# Nanobody substitutions against a bacterial TROVE domain-containing protein

Target sequence: MLNAYGFEGPVWDAAKKQATNALVEVARRRGRIAYSELVAQITALSLEPHDPRLFHLLGEISSEEDAAGRGMLTAIVVHKFGDMQPGPGFFELAKSRGRNTKDMLACWIAEFNKVHDYWANKRAGT

Starting nanobody, the binder (numbered sequentially, like the target): QVQLVESGGGLVQPGGSLRLSCAASGSTLNFDEIGWYRQAPGEQRESVASMYRDGSTGYADSVKGRFTISRDNAKNTVALQMNSLKPEDTAVYYCHALDLIRGRLYDYWGQGTQVTVSS

The two are predicted to dock like this:
């Protein structure tokens, strides 16, 4: 059966795993990744960089990582040009997970650094 | 230590112009982003104009066509030319820079300069 976003559950789970693995690798090298570059790493299903379903996929990833104490992993997914910040969905999720978003820039910087601090201190295969 | 110091604020009548300047010390202007935020009383800070490392610029919709950001690398300054000023432009204007250094985001704020548009 299709999930709420129009995909078969196993396809959605495979895409989420692909995205998570790509993001963890980026975080380990203290990098950041554009939405368009991230969707290129997702081969289990086809998403465009501005697809609302991509933002929901990323929200699930960040919620799961935050619940595990590793920070909102998708803080490192940013616009390719311009402000190089996450889109509005990141901040909506951050607020829902207890972050203070009154100063959105400060919220993002803190979460970005938390993600990098966690993963950059991990060796590959740990 | 990166420091940003704003100047050029003041009182101006509606329709007037002001030019703000931000002088950087402790670094060249080679940030990921440098630009201007503003904050009116009781409001959140909002981005007004930005210049990015690749030389591109961005503007809030409310100021497009009226405000222009520019840089002077020799003086290590970034300027905001504000034309056709309106009362709703009244705010403290802050210079802000954002940089990614060894995998960490750092931002720097000036102390702010008051712009008041009133008849």
């Amino acid at each position: 059966m299709l999930n709420a976003y129009g995909f078969e559950g196993p396809v959605w789970d495979a895409a989420k795993k692909q995205a998570t693995n790509a993001l963890v690798e980026v975080a380990r090298r203290r990098g950041r990744i554009a939405y368009s570059e991230l969707v290129a790493q997702i081969t289990a299903l086809s998403l465009e960089p501005h697809d609302p379903r991509l933002f929901h996929l990323l929200g699930e990833i960040s919620s799961e990582e935050d619940a595990a104490g590793r920070g909102m992993l998708t803080a490192i997914v940013v616009h390719k040009f311009g402000d190089m910040q996450p889109g509005p969905g990141f901040f909506e999720l951050a607020k829902s997970r207890g972050r203070n978003t009154k100063d959105m820039l400060a919220c993002w910087i803190a979460e970005f650094n938390k993600v990098h601090d966690y993963w950059a201190n991990k060796r590959a295969g740990t | 230590q990166v420091q940003l110091v704003e100047s050029g604020g003041g009182l101006v009548q509606p329709g007037g112009s002001l030019r703000l300047s931000c002088a950087a010390s402790g670094s060249t202007l080679n940030f990921d982003e440098i630009g201007w935020y503003r904050q009116a009383p009781g409001e959140q800070r909002e981005s007004v104009a930005s210049m990015y490392r690749d030389g591109s610029t961005g503007y809030a919709d409310s100021v497009k066509g009226r405000f222009t950001i520019s840089r002077d690398n020799a003086k290590n300054t970034v300027a905001l030319q504000m034309n056709s000023l309106k009362p709703e432009d009244t705010a403290v204007y802050y210079c802000h820079a954002l940089d990614l250094i060894r995998g960490r985001l750092y931002d720097y704020w000036g102390q702010g300069t008051q712009v008041t548009v009133s008849s």

All structures and binding outcomes here are computed predictions, not measurements.

## L100E

With L100E in the binder's CDR3, is predicted binding tightened or loosened? Tightened, by the look of it.

The leucine packs against target F112. Glutamate keeps that contact and adds a salt bridge to target R32, so the position probably suits a carbon stem with an acidic tip. Elsewhere, binder D54 gains a hydrogen bond to the backbone of target G82, while binder L98 and W109 lose contact with target W108 and L105, respectively. L100E enters the parent sequence, the best design so far.

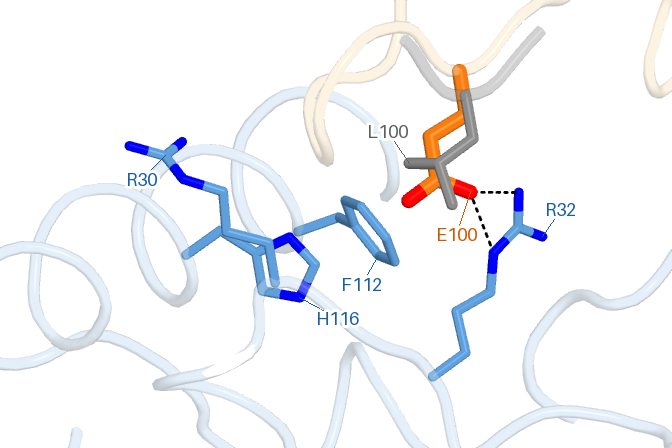
Binder L100E, with the old side chain gray, the new one orange, and target R30, R32, F112 and H116 blue. These views use one predicted model apiece and draw its polar contacts as dashes; the description keeps to bonds found in a majority of the models.

## D54E

True or false: relative to the parent sequence, D54E in CDR2 is predicted to favor binding. False; it is predicted to disfavor binding.

The aspartate hydrogen-bonds to the backbone of target G82, whereas glutamate finds no steady partner. The charge is unchanged, so the extra length may fit this loop poorly. Binder Q44 gains a hydrogen bond to the backbone of target K102, apparently without compensating. D54 stays.

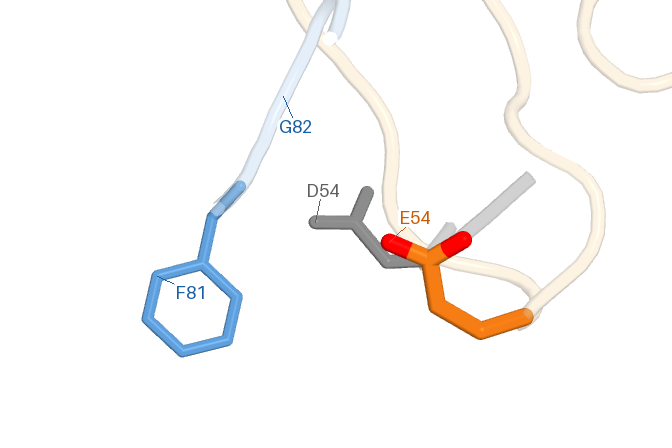
Binder D54E with target F81 and G82.

## D107Q

Is the D107Q variant predicted to be a poorer binder than the parent sequence? No, it is modelled as a better one.

In CDR3, the aspartate rests against target I109. Glutamine reaches both I109 and target L105, hydrophobic neighbors on a helix. A longer, neutral side chain plausibly covers them at less cost than a carboxylate, which prefers water. D107Q joins L100E in the parent sequence.

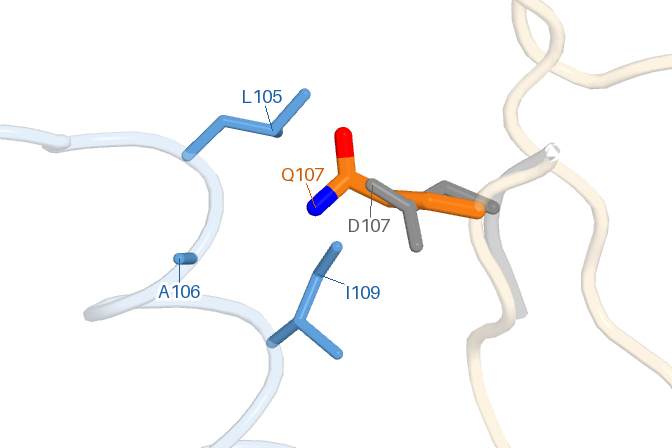
Binder D107Q with target L105, A106 and I109.

## R53K and G103D

With R53K in CDR2 and G103D in CDR3, is predicted binding tightened or loosened? Loosened considerably, it appears.

Neither residue at binder position 53 holds a steady target contact. D103 keeps the glycine's backbone hydrogen bond to target H116 and adds packing against target R30. Binder R104 now lies near R30, a possible repulsion, and binder Q44 no longer rests on target K102. This variant alone cannot apportion the loss, and neither substitution is kept.

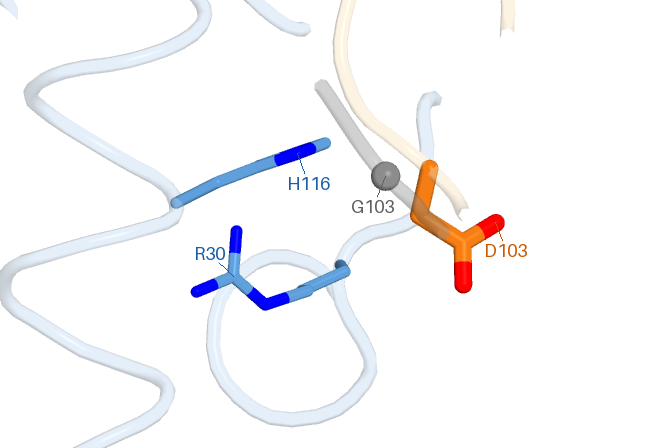
Binder G103D with target R30 and H116.

## G103D

True or false: G103D alone is predicted to favor binding over the parent sequence. False; it is predicted to disfavor binding strongly.

This substitution is therefore enough to account for the preceding loss. The contacts do not show why, since the backbone bond to target H116 survives and the aspartate again packs against target R30. Glycine can adopt backbone angles that strain other residues, and CDR3 may need that freedom here. G103 stays.

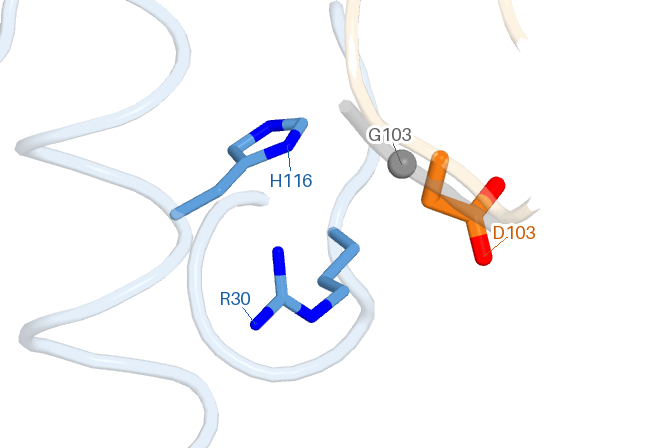
Binder G103D with target R30 and H116.

## E33K

Is the E33K variant a poorer predicted binder than the parent sequence? Yes, a poorer one.

Neither side chain at this CDR1 position touches the target steadily, so direct contacts offer no explanation. Reversing the charge might disturb the binder's own loops or weaken attraction to the target's arginines. E33 is retained.

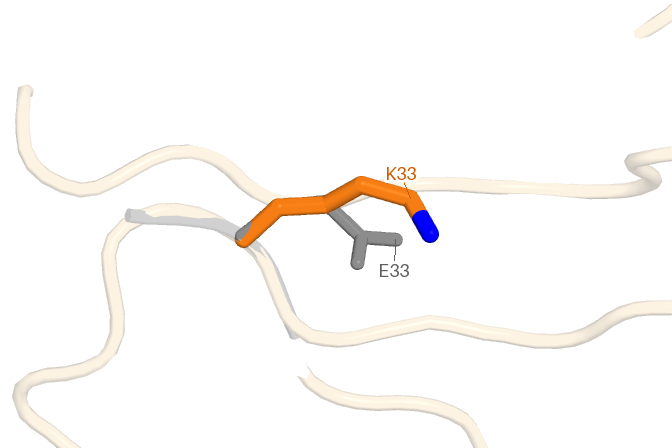
Binder E33K, with no target residue close enough to draw.

## R104K and L105V

With R104K and L105V in CDR3, is predicted binding tightened or loosened? Greatly loosened, by the look of it.

Like the arginine, K104 packs against target N113 and forms a salt bridge with target D117. Like the leucine, V105 touches target W108, I109 and F112 and hydrogen-bonds through its backbone to N113. However, binder L98 shifts from target I109 to target L105, which binder Q107 stops touching. The smaller side chains may reach the same partners with a poorer fit. The parent sequence stands.

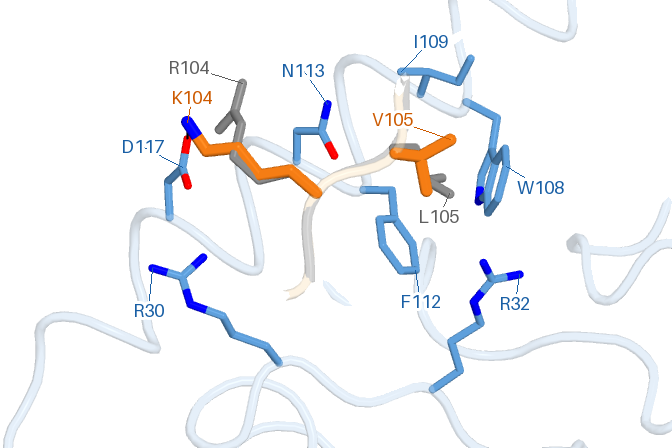
Binder R104K and L105V with target R30, R32, W108, I109, F112, N113 and D117.

## R53K

True or false: relative to the parent sequence, R53K alone is predicted to favor binding. False; predicted binding is about the same.

Both side chains are positive, and neither engages the target steadily. Binder Q107 loses its contact with target L105 at no evident cost. The result supports G103D as the source of the earlier pair's loss. R53 stays in the parent sequence.

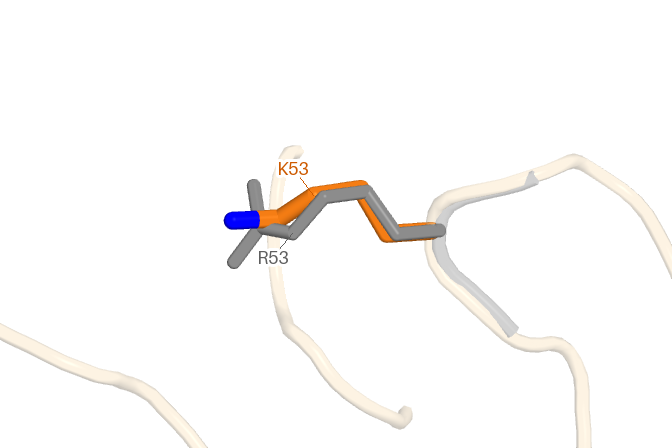
Binder R53K, with no target residue close enough to draw.

## D32Q and Y52L

Is the variant with D32Q and Y52L a poorer predicted binder than the parent sequence? Yes, a far poorer one.

In CDR1, D32 forms a salt bridge with target R32; glutamine offers a neutral hydrogen bond instead and leans on target M84. In CDR2, Y52 lies against target G82 and D83, while leucine only grazes G82. Binder D54 loses its bond to G82, binder Q107 leaves target L105, and binder R104 approaches the like-charged target R30. Losing either the charge pair or the broad ring could matter, and their effects are not separated. Both substitutions are dropped.

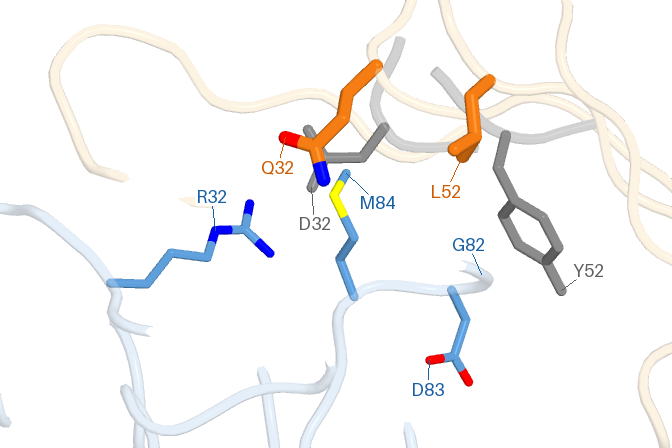
Binder D32Q and Y52L with target R32, G82, D83 and M84.

## D32L and L105F

With D32L and L105F, is predicted binding tightened or loosened? Loosened sharply, it seems.

The complex cannot be modelled with confidence, so the new contacts are unknown. Leucine at binder position 32 cannot preserve the salt bridge to target R32, and phenylalanine may be too bulky for the leucine's place against target W108, I109 and F112. Either could contribute, and neither is kept.

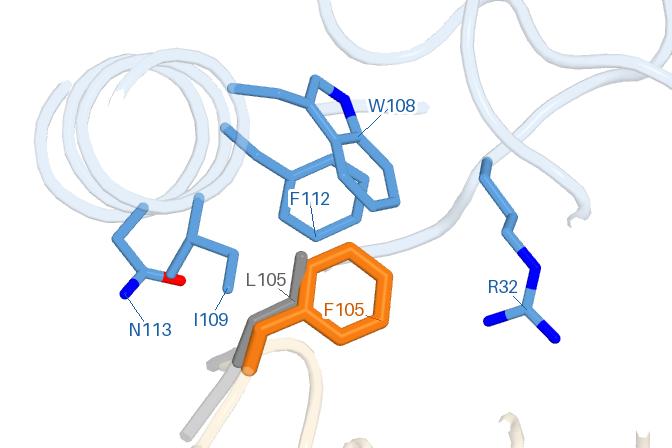
Binder L105F with target R32, W108, I109, F112 and N113.

## L105V

True or false: L105V alone is predicted to favor binding over the parent sequence. False; it is predicted to disfavor binding.

Valine keeps the leucine's contacts with target W108, I109, F112 and N113, but binder L98 again moves from target I109 to target L105. The shorter, β-branched side chain probably fits this hydrophobic patch less snugly. The loss is smaller than with R104K included, suggesting that the lysine adds a cost, though it is not tested alone. The binder keeps L105.

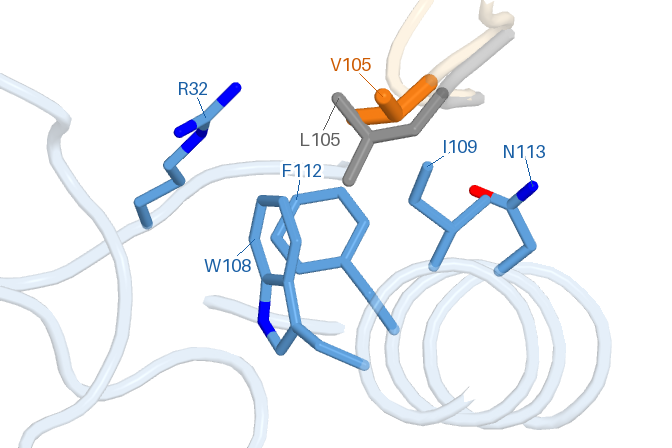
Binder L105V with target R32, W108, I109, F112 and N113.

## D54E with D107Q in place

Now that the parent sequence carries D107Q, is the D54E variant a poorer predicted binder? Yes, poorer again.

This time glutamate keeps the hydrogen bond to the backbone of target G82, but binder Q44 and Q107 lose their packing against target K102 and L105, respectively. A broken bond to G82 therefore cannot explain both D54E results. More likely, the shorter aspartate lets the binder sit better overall, and it stays.

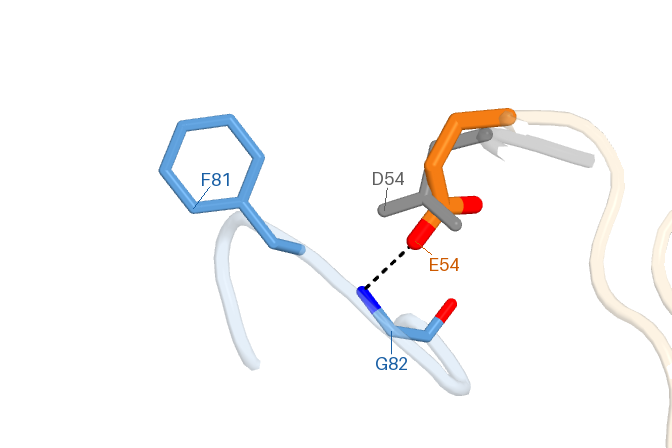
Binder D54E with target F81 and G82.

## T28I and R53K

With T28I in CDR1 and R53K in CDR2, is predicted binding tightened or loosened? Tightened, by the look of it.

K53 now packs against target M84, where the arginine has no steady contact, while binder Q44 leaves target K102. Neither threonine nor isoleucine at position 28 holds a target contact. Since R53K alone makes little difference, T28I may help indirectly, or the two may cooperate. Both enter the parent sequence.

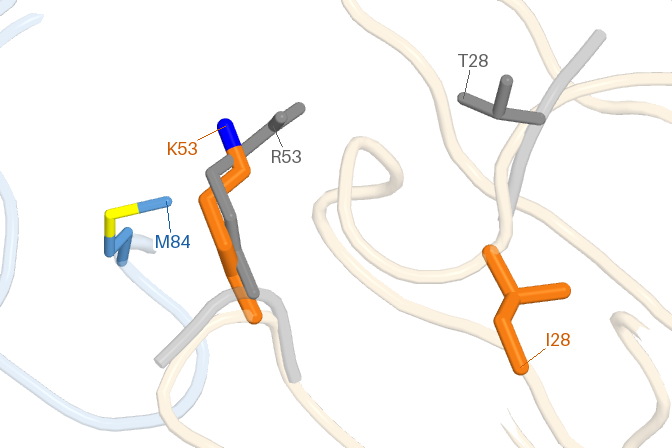
Binder T28I and R53K with target M84.

## R102Y

True or false: relative to the parent sequence, R102Y in CDR3 is predicted to favor binding. False; predicted binding is essentially unaffected.

Arginine and tyrosine both merely brush target R30. Removing a positive charge near an arginine might seem helpful, but the contact is probably too marginal to matter. R102 stays.

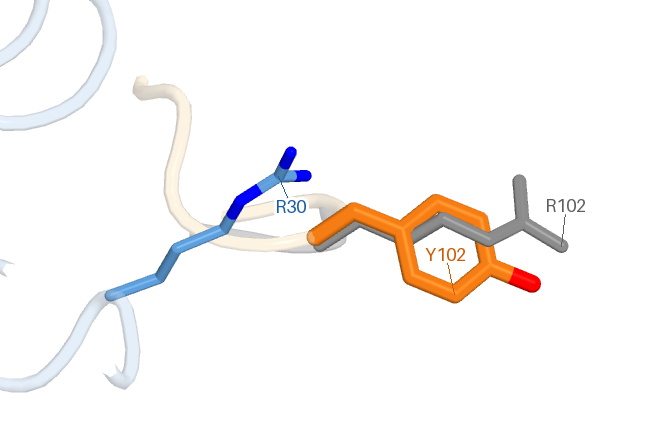
Binder R102Y with target R30.

## K53R

Is the K53R variant a poorer predicted binder than the parent sequence? No, it is roughly equivalent.

The lysine packs against target M84, and the restored arginine only skims it. That packing thus seems to contribute little, which points to T28I as the main source of the pair's gain. The contacts do not explain how, though isoleucine might influence the shape of CDR1. K53 is retained.

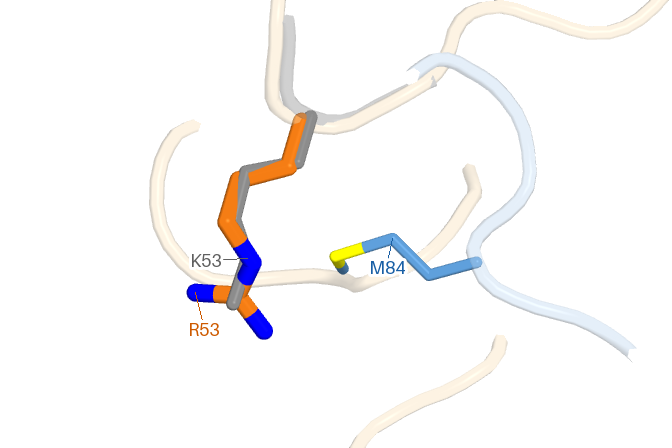
Binder K53R with target M84.

## What the predictions favor

The best design carries T28I, R53K, L100E and D107Q. It is predicted to bind far better than the starting nanobody, with a confidently modelled interface.

Final sequence: QVQLVESGGGLVQPGGSLRLSCAASGSILNFDEIGWYRQAPGEQRESVASMYKDGSTGYADSVKGRFTISRDNAKNTVALQMNSLKPEDTAVYYCHALDEIRGRLYQYWGQGTQVTVSS

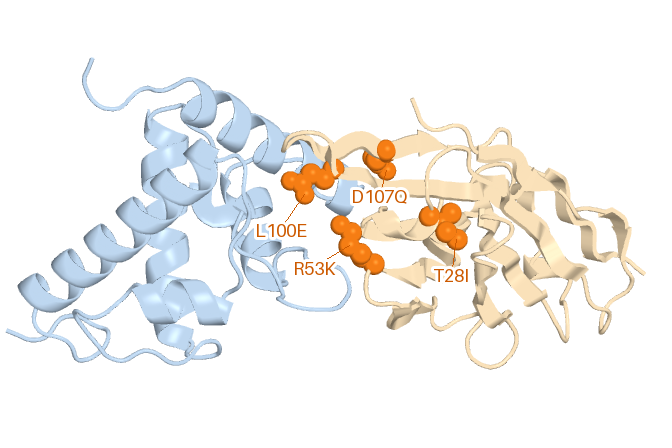
The final complex, with the target pale blue, the binder pale orange and the substituted side chains as orange spheres.

On the target's helical face, the predictions favor a close hydrophobic fit: binder L105 against target W108, I109 and F112, binder L98 against I109, and neutral binder Q107 over target L105 and I109. Backbone hydrogen bonds from binder G103 and L105 to target H116 and N113 accompany this packing.

They also favor complementary charges, with binder D32 and E100 pairing with target R32, and binder R104 with target D117. At the target's G82 and D83 loop, the favored design uses aromatic Y52 and short, acidic D54. Away from steady contact, it has I28 and E33, while binder position 53 accepts lysine or arginine, and 102 arginine or tyrosine.

The substitutions to avoid, by these predictions, are G103D above all, then L105V, D54E and E33K. R104K, Y52L, L105F and removal of the charge at binder position 32 also warrant caution, although each appears only in a pair with much weaker predicted binding.